Mutating a minibinder against a RimJ/RimL family acetyltransferase

The target, a RimJ/RimL family protein N-acetyltransferase from Amycolatopsis: MDFPVGYDASADGLLLRRYRVADVPSLVANGRDAETRAFMAGPPAEPTTKGMLEWVREAGSRPSPDPDRLSYAVADPATDELLAGVVIHVTRRRDVAELVFWVCEDVRDRGVGTRVARASSELCFSRGIHRVELVIRPDDVRSRHLAKAVGFQCEAHLREVLPGSGFSFGSNAGRQDGELWARLRTDA

The starting binder, a minibinder of 63 residues: MLTEEDIDEILFEALEQGEYILYFRNPEDFDFVSKYLAKSGFTYKYIYDEKTKTITIFAKLKD

The two are predicted to dock like this:
Amino acid sequence: MDFPVGYDASADGLLLRRYRVADVPSLVANGRDAETRAFMAGPPAEPTTKGMLEWVREAGSRPSPDPDRLSYAVADPATDELLAGVVIHVTRRRDVAELVFWVCEDVRDRGVGTRVARASSELCFSRGIHRVELVIRPDDVRSRHLAKAVGFQCEAHLREVLPGSGFSFGSNAGRQDGELWARLRTDA
Amino acid sequence: MLTEEDIDEILFEALEQGEYILYFRNPEDFDFVSKYLAKSGFTYKYIYDEKTKTITIFAKLKD
Repeated sequence: MDFPVGYDASADGLLLRRYRVADVPSLVANGRDAETRAFMAGPPAEPTTKGMLEWVREAGSRPSPDPDRLSYAVADPATDELLAGVVIHVTRRRDVAELVFWVCEDVRDRGVGTRVARASSELCFSRGIHRVELVIRPDDVRSRHLAKAVGFQCEAHLREVLPGSGFSFGSNAGRQDGELWARLRTDA
Repeated sequence: MLTEEDIDEILFEALEQGEYILYFRNPEDFDFVSKYLAKSGFTYKYIYDEKTKTITIFAKLKD
């Protein structure tokens, strides 16, 4: 499954591209929130200019160290400003992908998350993915509305599928339940 | 022609070496590079060598 370096999602008002060094100030600002930093995926990084520069180098690698994990910066096509980030994880079944994404704090509540999920799903479908998945906390009302708006359906409650939020002692402390949401290429 | 991606690669190599020094001769490249560094969280100083007609930028990460 070959994914492009960049993807023109202008129908959704978005551009998916490699991360750039110019994204570093925004990544530092957003990365101060530990929850957001956890959704950035890839190597752990300190929310400093150096830490995020190192993260950008790793996330922008081509060929990727993990060819089944595609990391995209999500930018405004007109200004090239960073709006969000998304990771597409292609599963061992090769036609199923999971999306993990985050939205920059200053553009939250402007429909960016919905547009990211839609554009990323369409990219996946165009690359031969049949099924796109999200795992959402049951109490995350905003993300559940986003999933419905894009056309995902809730299929299951998964016990302790998510790592704990925030800072915690031990790698497995405070694991959380999630709902499995899916959208199929054949859905309307 | 010099691109933002070219600058990114130079800066990634400089991370390994611990020094952020860039060399070029074209004044248009200087304007492009300096603006990109400033918006990317760097501060910089520069010198010009009239014998080699080379501009050297010494960049530092912003805290």

The site on the target combines loop residues Tyr19 and Arg20 with two helical stretches, one carrying Val21, Ala22, Val24 and Pro25, the other Thr49, Lys50, Leu53, Glu54, Val56 and Arg57. It mixes greasy side chains with charged ones. The binder faces it with its first helix (including Glu4, Asp8, Leu11, Phe12 and Leu15), its second helix (Tyr36, Lys39 and Ser40) and its strands (Tyr20 and Leu61).

Every structure and outcome here is a model's prediction, and none is an experimental measurement. Each candidate adds mutations to the working design, the best binder so far, and is compared with it. Mutated residues always belong to the binder.

1. Leu15 to Ile and Glu16 to Asp, both in the first helix. Binding-wise, this candidate is predicted to be improved. Ile15 keeps leucine's contacts with target Leu53 and Glu54 and also reaches Arg57. Glu16 only grazes that arginine, whereas the shorter Asp16 forms a salt bridge with it, and the backbone of binder Phe12 adds a hydrogen bond. Better engagement of target Arg57 is the likely gain. Both mutations enter the working design.

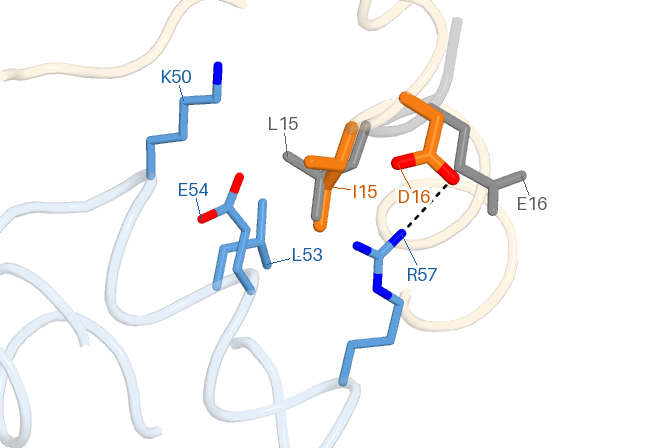
Leu15 to Ile and Glu16 to Asp beside target Lys50, Leu53, Glu54 and Arg57, with old side chains gray, new ones orange and target residues blue. Only one of the repeated predictions is pictured each time, with dashes for its possible hydrogen bonds; some don't hold up in repeat predictions, and the text doesn't count them.

2. Glu4 to Asp and Phe12 to Trp, in the first helix. The prediction is that this candidate binds far worse, with no reliable placement on the target. In the working design, Glu4 pairs with target Arg20, and Phe12 lies against target Val21, Leu53, Val56 and Arg57. Tryptophan may be too large for that patch, though the shortened acid could also contribute.

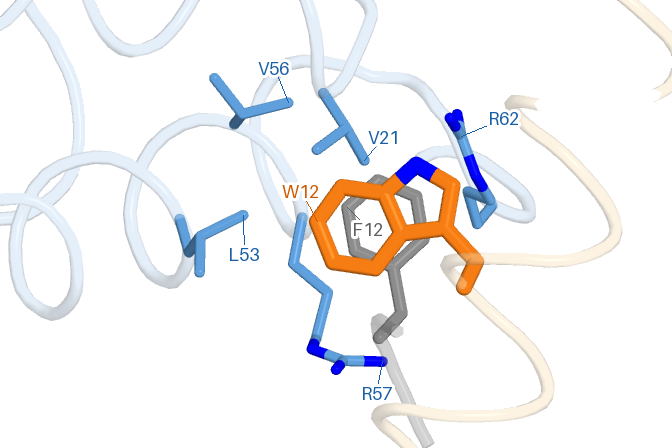
Phe12 to Trp near target Val21, Leu53, Val56 and Arg57.

3. Leu11 to Glu and Phe12 to Tyr. With these mutations, predicted binding is greatly diminished, and the model settles on no trustworthy complex. Both original side chains cover target Val21 from the first helix. A carboxylate and a hydroxyl each give up water when buried, and a hydrophobic surface offers little in return, which may explain the loss.

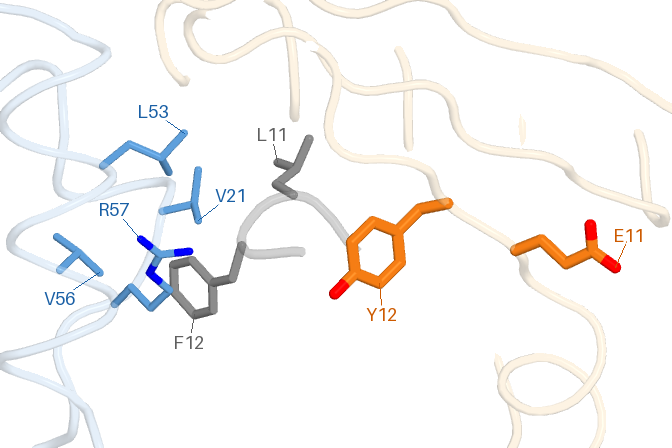
Leu11 to Glu and Phe12 to Tyr, overlaid on the working design's pose, with target Val21, Leu53, Val56 and Arg57.

4. Phe42 to Arg in the second strand and Leu61 to Phe in the third. This candidate shows sharply reduced predicted binding and no dependable docking. Phe42 lies at the fringe of target Val21 and Leu53, so arginine would bring charge to a greasy spot. Leu61 rests on target Thr49 and Lys50, where a rigid ring may fit poorly. Either change could be responsible.

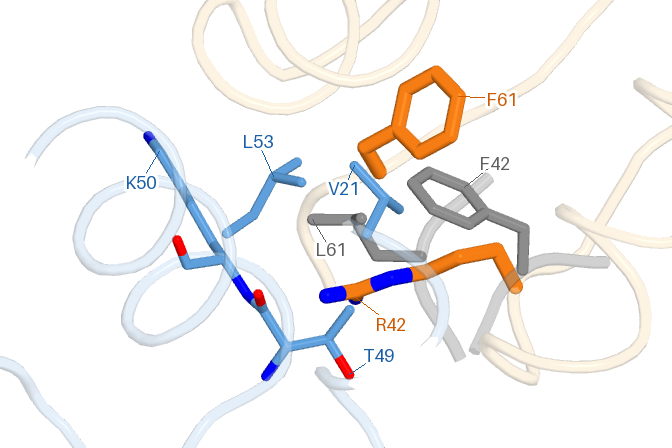
Phe42 to Arg and Leu61 to Phe, overlaid on the working design's pose, with target Val21, Thr49, Lys50 and Leu53.

5. Asp8 to Glu in the first helix, with Tyr36 to Phe and Lys39 to Ser in the second. The computed effect on target engagement is a large drop, leaving the binder's position uncertain. Asp8 and Tyr36 hydrogen-bond to the target backbone at Val21 and Ala22 respectively, and Lys39 leans on Ala22. These mutations look mild, but backbone bonds demand precise geometry: glutamate adds length, and phenylalanine lacks the hydroxyl.

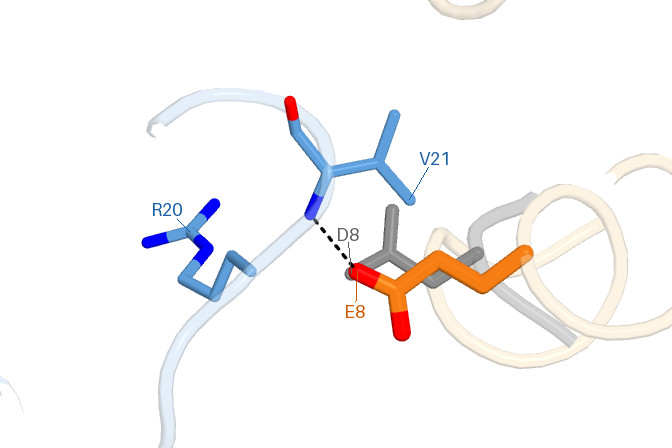
Asp8 to Glu beside target Arg20 and Val21.

6. Lys39 to Leu, Gly41 to Gln and Leu61 to Tyr. For the binder carrying these, predicted association is strongly disfavored, and no convincing arrangement emerges. Lys39 normally touches target Ala22, the loop residue Gly41 skims target Pro25 and Thr49, and Leu61 meets target Thr49 and Lys50. Added bulk may crowd this edge, and replacing glycine may strain the loop.

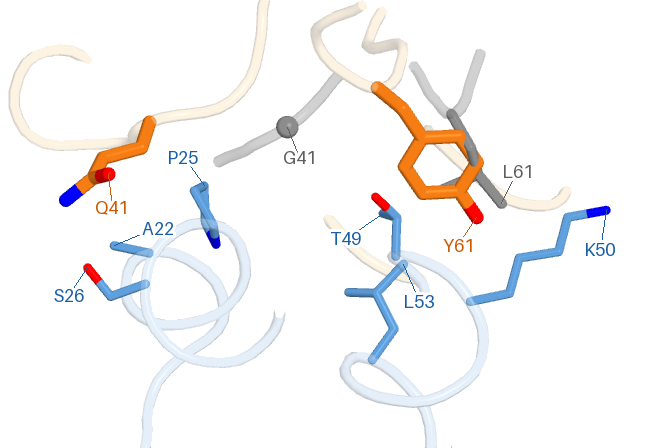
Gly41 to Gln and Leu61 to Tyr among target Pro25, Thr49, Lys50 and Leu53.

7. Phe12 to Leu and Gln17 to Ser, in the first helix. In binding terms, the prediction is an improvement. Leu12 keeps all of phenylalanine's partners, while neither residue at position 17 holds a lasting target contact. Binder Ile15 now reaches target Lys50 and binder Phe42 settles on target Leu53, though Tyr36 leaves target Val21. The smaller leucine plausibly lets its neighbors seat better, but it is not tested alone. Both mutations are carried forward.

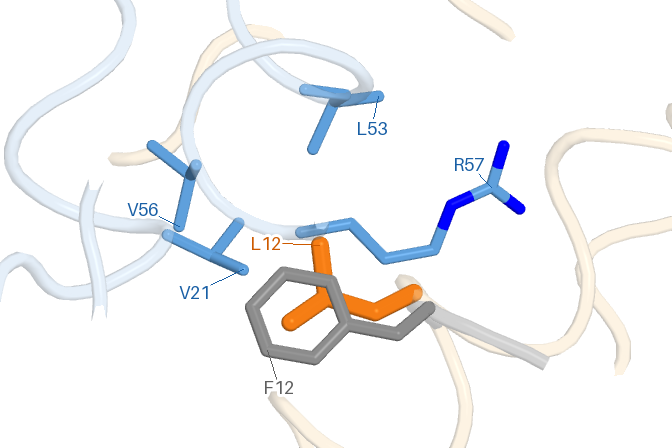
Phe12 to Leu against target Val21, Leu53, Val56 and Arg57.

8. Asp8 to Gly and Tyr36 to Ser. This candidate is expected to bind far worse, and the model cannot place it with confidence. In the current working design, Asp8 bonds to the backbone of target Val21 and pairs with target Arg20, while Tyr36 bonds to the backbone of target Ala22. Glycine has no side chain and tends to weaken helices, and serine probably falls short of tyrosine's reach.

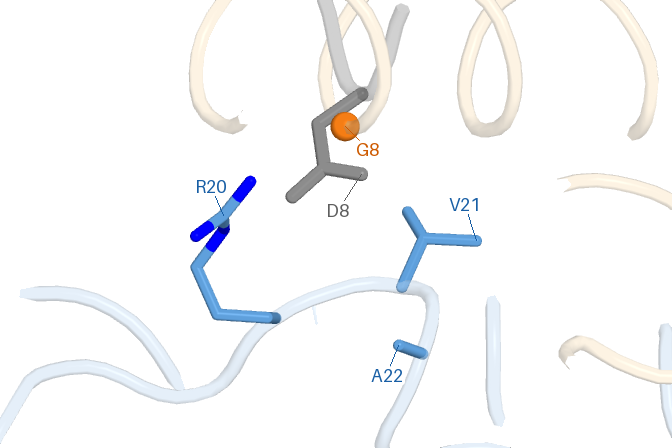
Asp8 to Gly, overlaid on the working design's pose, with target Arg20, Val21 and Ala22.

9. Asp8 to Lys and Phe42 to Tyr. Predicted binding is severely diminished, without a credible bound structure. Lysine puts a positive charge beside target Arg20 and cannot accept a backbone hydrogen bond as aspartate can. Tyrosine adds a hydroxyl where Phe42 rests on target Leu53. Both are plausible mismatches.

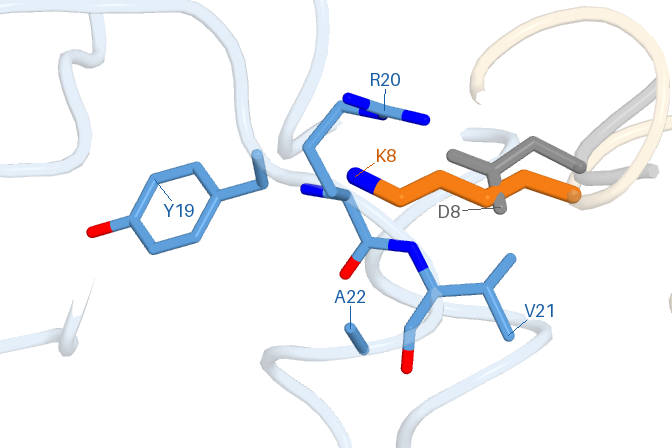
Asp8 to Lys, overlaid on the working design's pose, with target Tyr19, Arg20, Val21 and Ala22.

10. Glu4 to Ile, Glu9 to Tyr and Ala14 to Ser, all in the first helix. This candidate shows essentially unchanged predicted binding. Positions 9 and 14 make no persistent target contact before or after. Ile4 trades hydrogen bonding and a salt bridge with target Arg20 for simple packing, and removes an acid near target Asp80. Binder Asp8 also loses its Arg20 salt bridge, while Leu11 closes on target Val21. These charge pairs appear dispensable. The working design stays as it is.

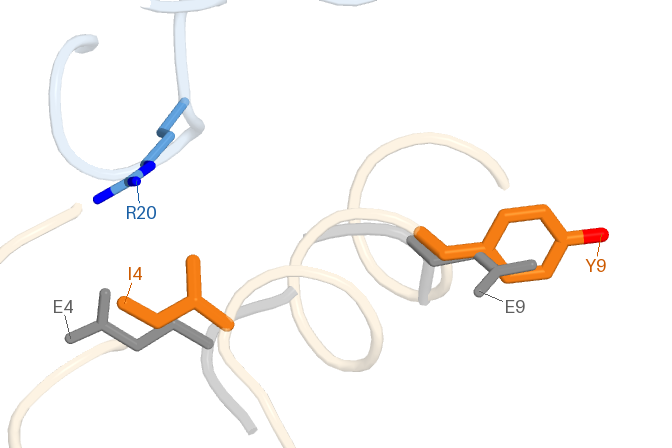
Glu4 to Ile and Glu9 to Tyr, shown with target Arg20.

11. Asp8 to Gln and Leu61 to Tyr. The modelled effect on target engagement is a large reduction. Gln8 keeps the bond to the backbone of target Val21 but only packs against Arg20, and Tyr61 extends to target Leu53. Farther away, binder Asp16 loses its salt bridge to target Arg57 and lies near the like-charged Glu54. The larger side chains may nudge the first helix out of its preferred position.

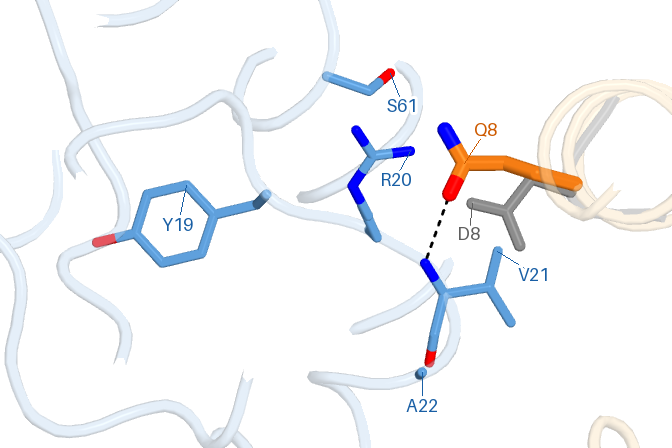
Asp8 to Gln beside target Arg20, Val21 and Ala22.

12. Asp8 to Asn and Leu61 to Met. With this pair, association is predicted to be heavily disfavored. Asn8 retains the backbone bond to target Val21 without the salt bridge, and Met61 adds target Leu53 to leucine's contacts. Binder Lys39 comes near the like-charged target Arg20, and binder Asp63 lets go of target Thr49. These modest changes do not clearly explain so large a loss.

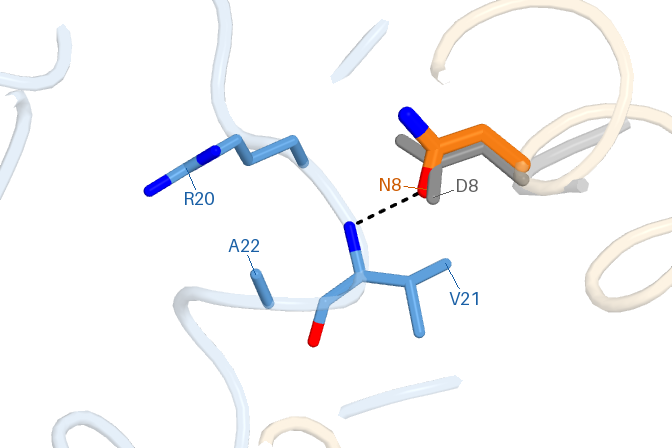
Asp8 to Asn beside target Arg20, Val21 and Ala22.

13. Glu4 to His, Leu12 to Met and Leu61 to Arg. Binding-wise, this candidate is predicted to be badly impaired. His4 hydrogen-bonds to target Arg20 in place of the salt bridge. Met12 loses leucine's contact with target Leu53, and Arg61 reaches that residue but brings positive charge beside target Lys50. Binder Asp16 again parts from target Arg57. Poorer hydrophobic coverage and less suitable charges may both matter.

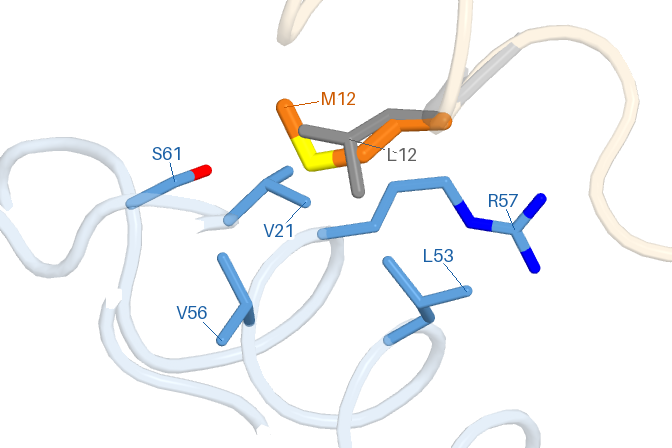
Leu12 to Met near target Val21, Leu53, Val56 and Arg57.

14. Glu4 to Gln and Asp16 to Ala. The model has this candidate binding worse. Gln4 keeps a hydrogen bond to target Arg20, but Ala16 cannot replace the salt bridge to target Arg57. Binder Ile15 and Phe42 also slip off target Lys50 and Leu53 respectively. The Arg20 salt bridges disappear too, but candidate 10 tolerates that, so Asp16 is the likelier source of the loss.

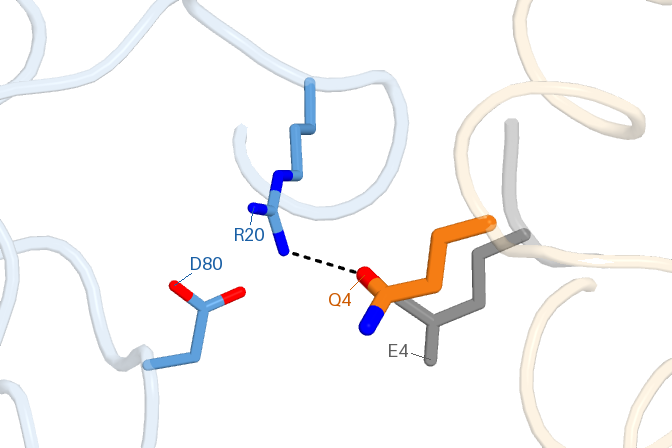
Glu4 to Gln with target Arg20 and Asp80.

15. Asp8 to Trp and Tyr36 to Ser. Computed binding is greatly diminished, and the complex is left unresolved. As in candidate 8, both side chains that bond to the target backbone at Val21 and Ala22 are replaced. A large ring at position 8 rescues nothing, but since both candidates contain Ser36, the two positions cannot be judged separately.

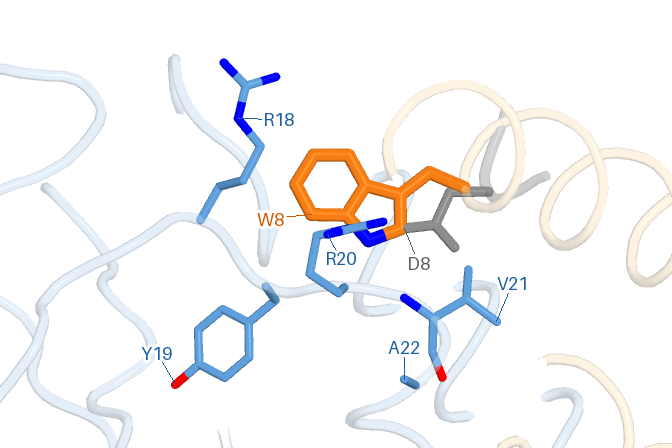
Asp8 to Trp, overlaid on the working design's pose, with target Tyr19, Arg20, Val21 and Ala22.

16. Leu11 to Phe and Phe42 to Ser. This candidate shows much lower predicted binding, with no well-defined docking. Leu11 only brushes target Val21 in the working design, and Phe42 covers target Leu53. Moving a ring from the strand to the helix may leave a gap in one place and crowding in the other, possibly disturbing the binder's own fold.

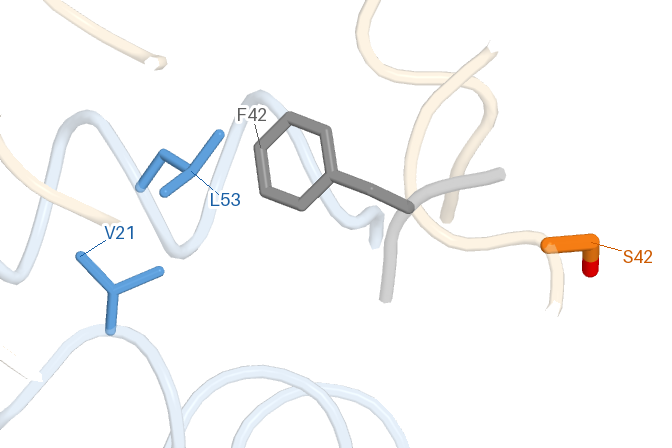
Phe42 to Ser, overlaid on the working design's pose, with target Val21 and Leu53.

17. Asp8 to Thr and Ser40 to Phe. The predicted effect on target engagement is a steep decline. Where Ser40 touches target Val21, Phe40 also spreads over Val24, Pro25, Thr49 and Leu53. However, the binder shifts: Thr8 lacks aspartate's backbone bond and salt bridge, and Leu12 comes off target Val21 and Val56. The ring may act as a wedge, gaining local contact at the expense of the first helix.

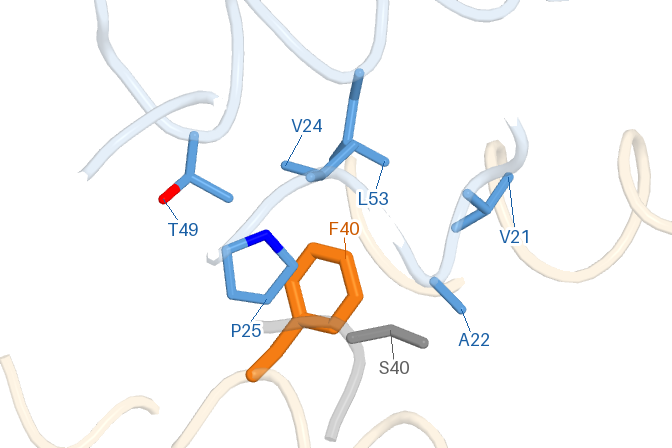
Ser40 to Phe among target Val21, Ala22, Val24, Pro25, Thr49 and Leu53.

18. Glu4 to Ile, Phe24 to Val and Leu61 to Ile. For the binder carrying these, predicted association is favored over the working design. Ile4 packs on target Arg20, with the Arg20 salt bridges lost as in candidate 10. Position 24, in the first strand, has no regular target contact either way. Ile61 keeps target Thr49 and Lys50 and adds Leu53. Tyrosine, methionine and arginine also reach Leu53, so any benefit here probably comes from isoleucine's compact shape, although no mutation is isolated. All three are kept.

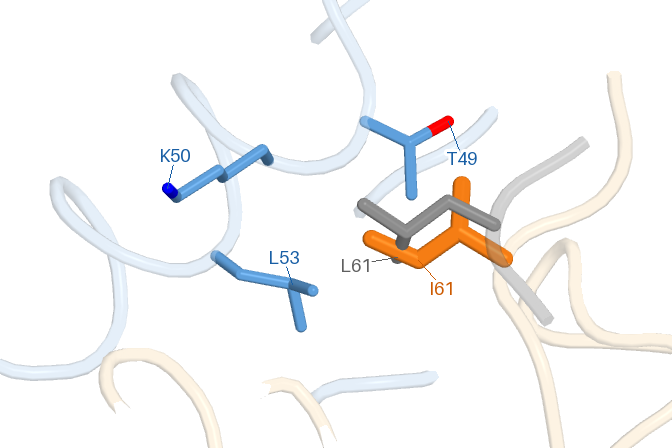
Leu61 to Ile against target Thr49, Lys50 and Leu53.

Candidate 18 is the best design overall, predicted to bind far better than the start and with a confidently modelled interface. It carries Glu4 to Ile, Phe12 to Leu, Leu15 to Ile, Glu16 to Asp, Gln17 to Ser, Phe24 to Val and Leu61 to Ile.

Its sequence: MLTIEDIDEILLEAIDSGEYILYVRNPEDFDFVSKYLAKSGFTYKYIYDEKTKTITIFAKIKD

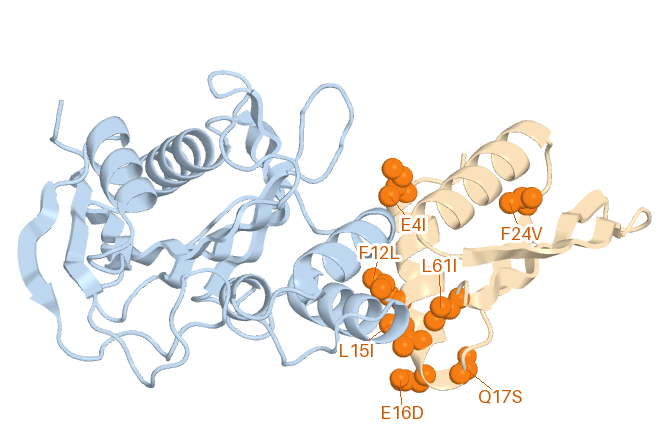
The whole final complex, with the target pale blue, the binder pale orange and side chains that differ from the start as orange spheres.

The predictions favor medium-sized hydrophobic side chains over the target's Val21, Leu53 and Val56 patch. Binder Leu12 sits at the center, supported by Leu11 and Ile15, while Phe42 and Ile61 meet target Leu53 from the strands. Around this core, they favor Asp16 paired with target Arg57, and Asp8 and Tyr36 bonded to the target backbone at Val21 and Ala22, with a small Ser40 alongside. Position 4 need not be acidic, since isoleucine can lie against target Arg20.

They disfavor candidates with larger rings at positions 11, 12, 40 or 61, charged or polar replacements at 11 or 42, or any tested replacement of Asp8 or Tyr36. Because mutations always come in groups, these preferences are inferences. On this target, the predictions favor a compact fit that preserves the backbone hydrogen bonds and the Arg57 salt bridge over extra contact gained through bulk.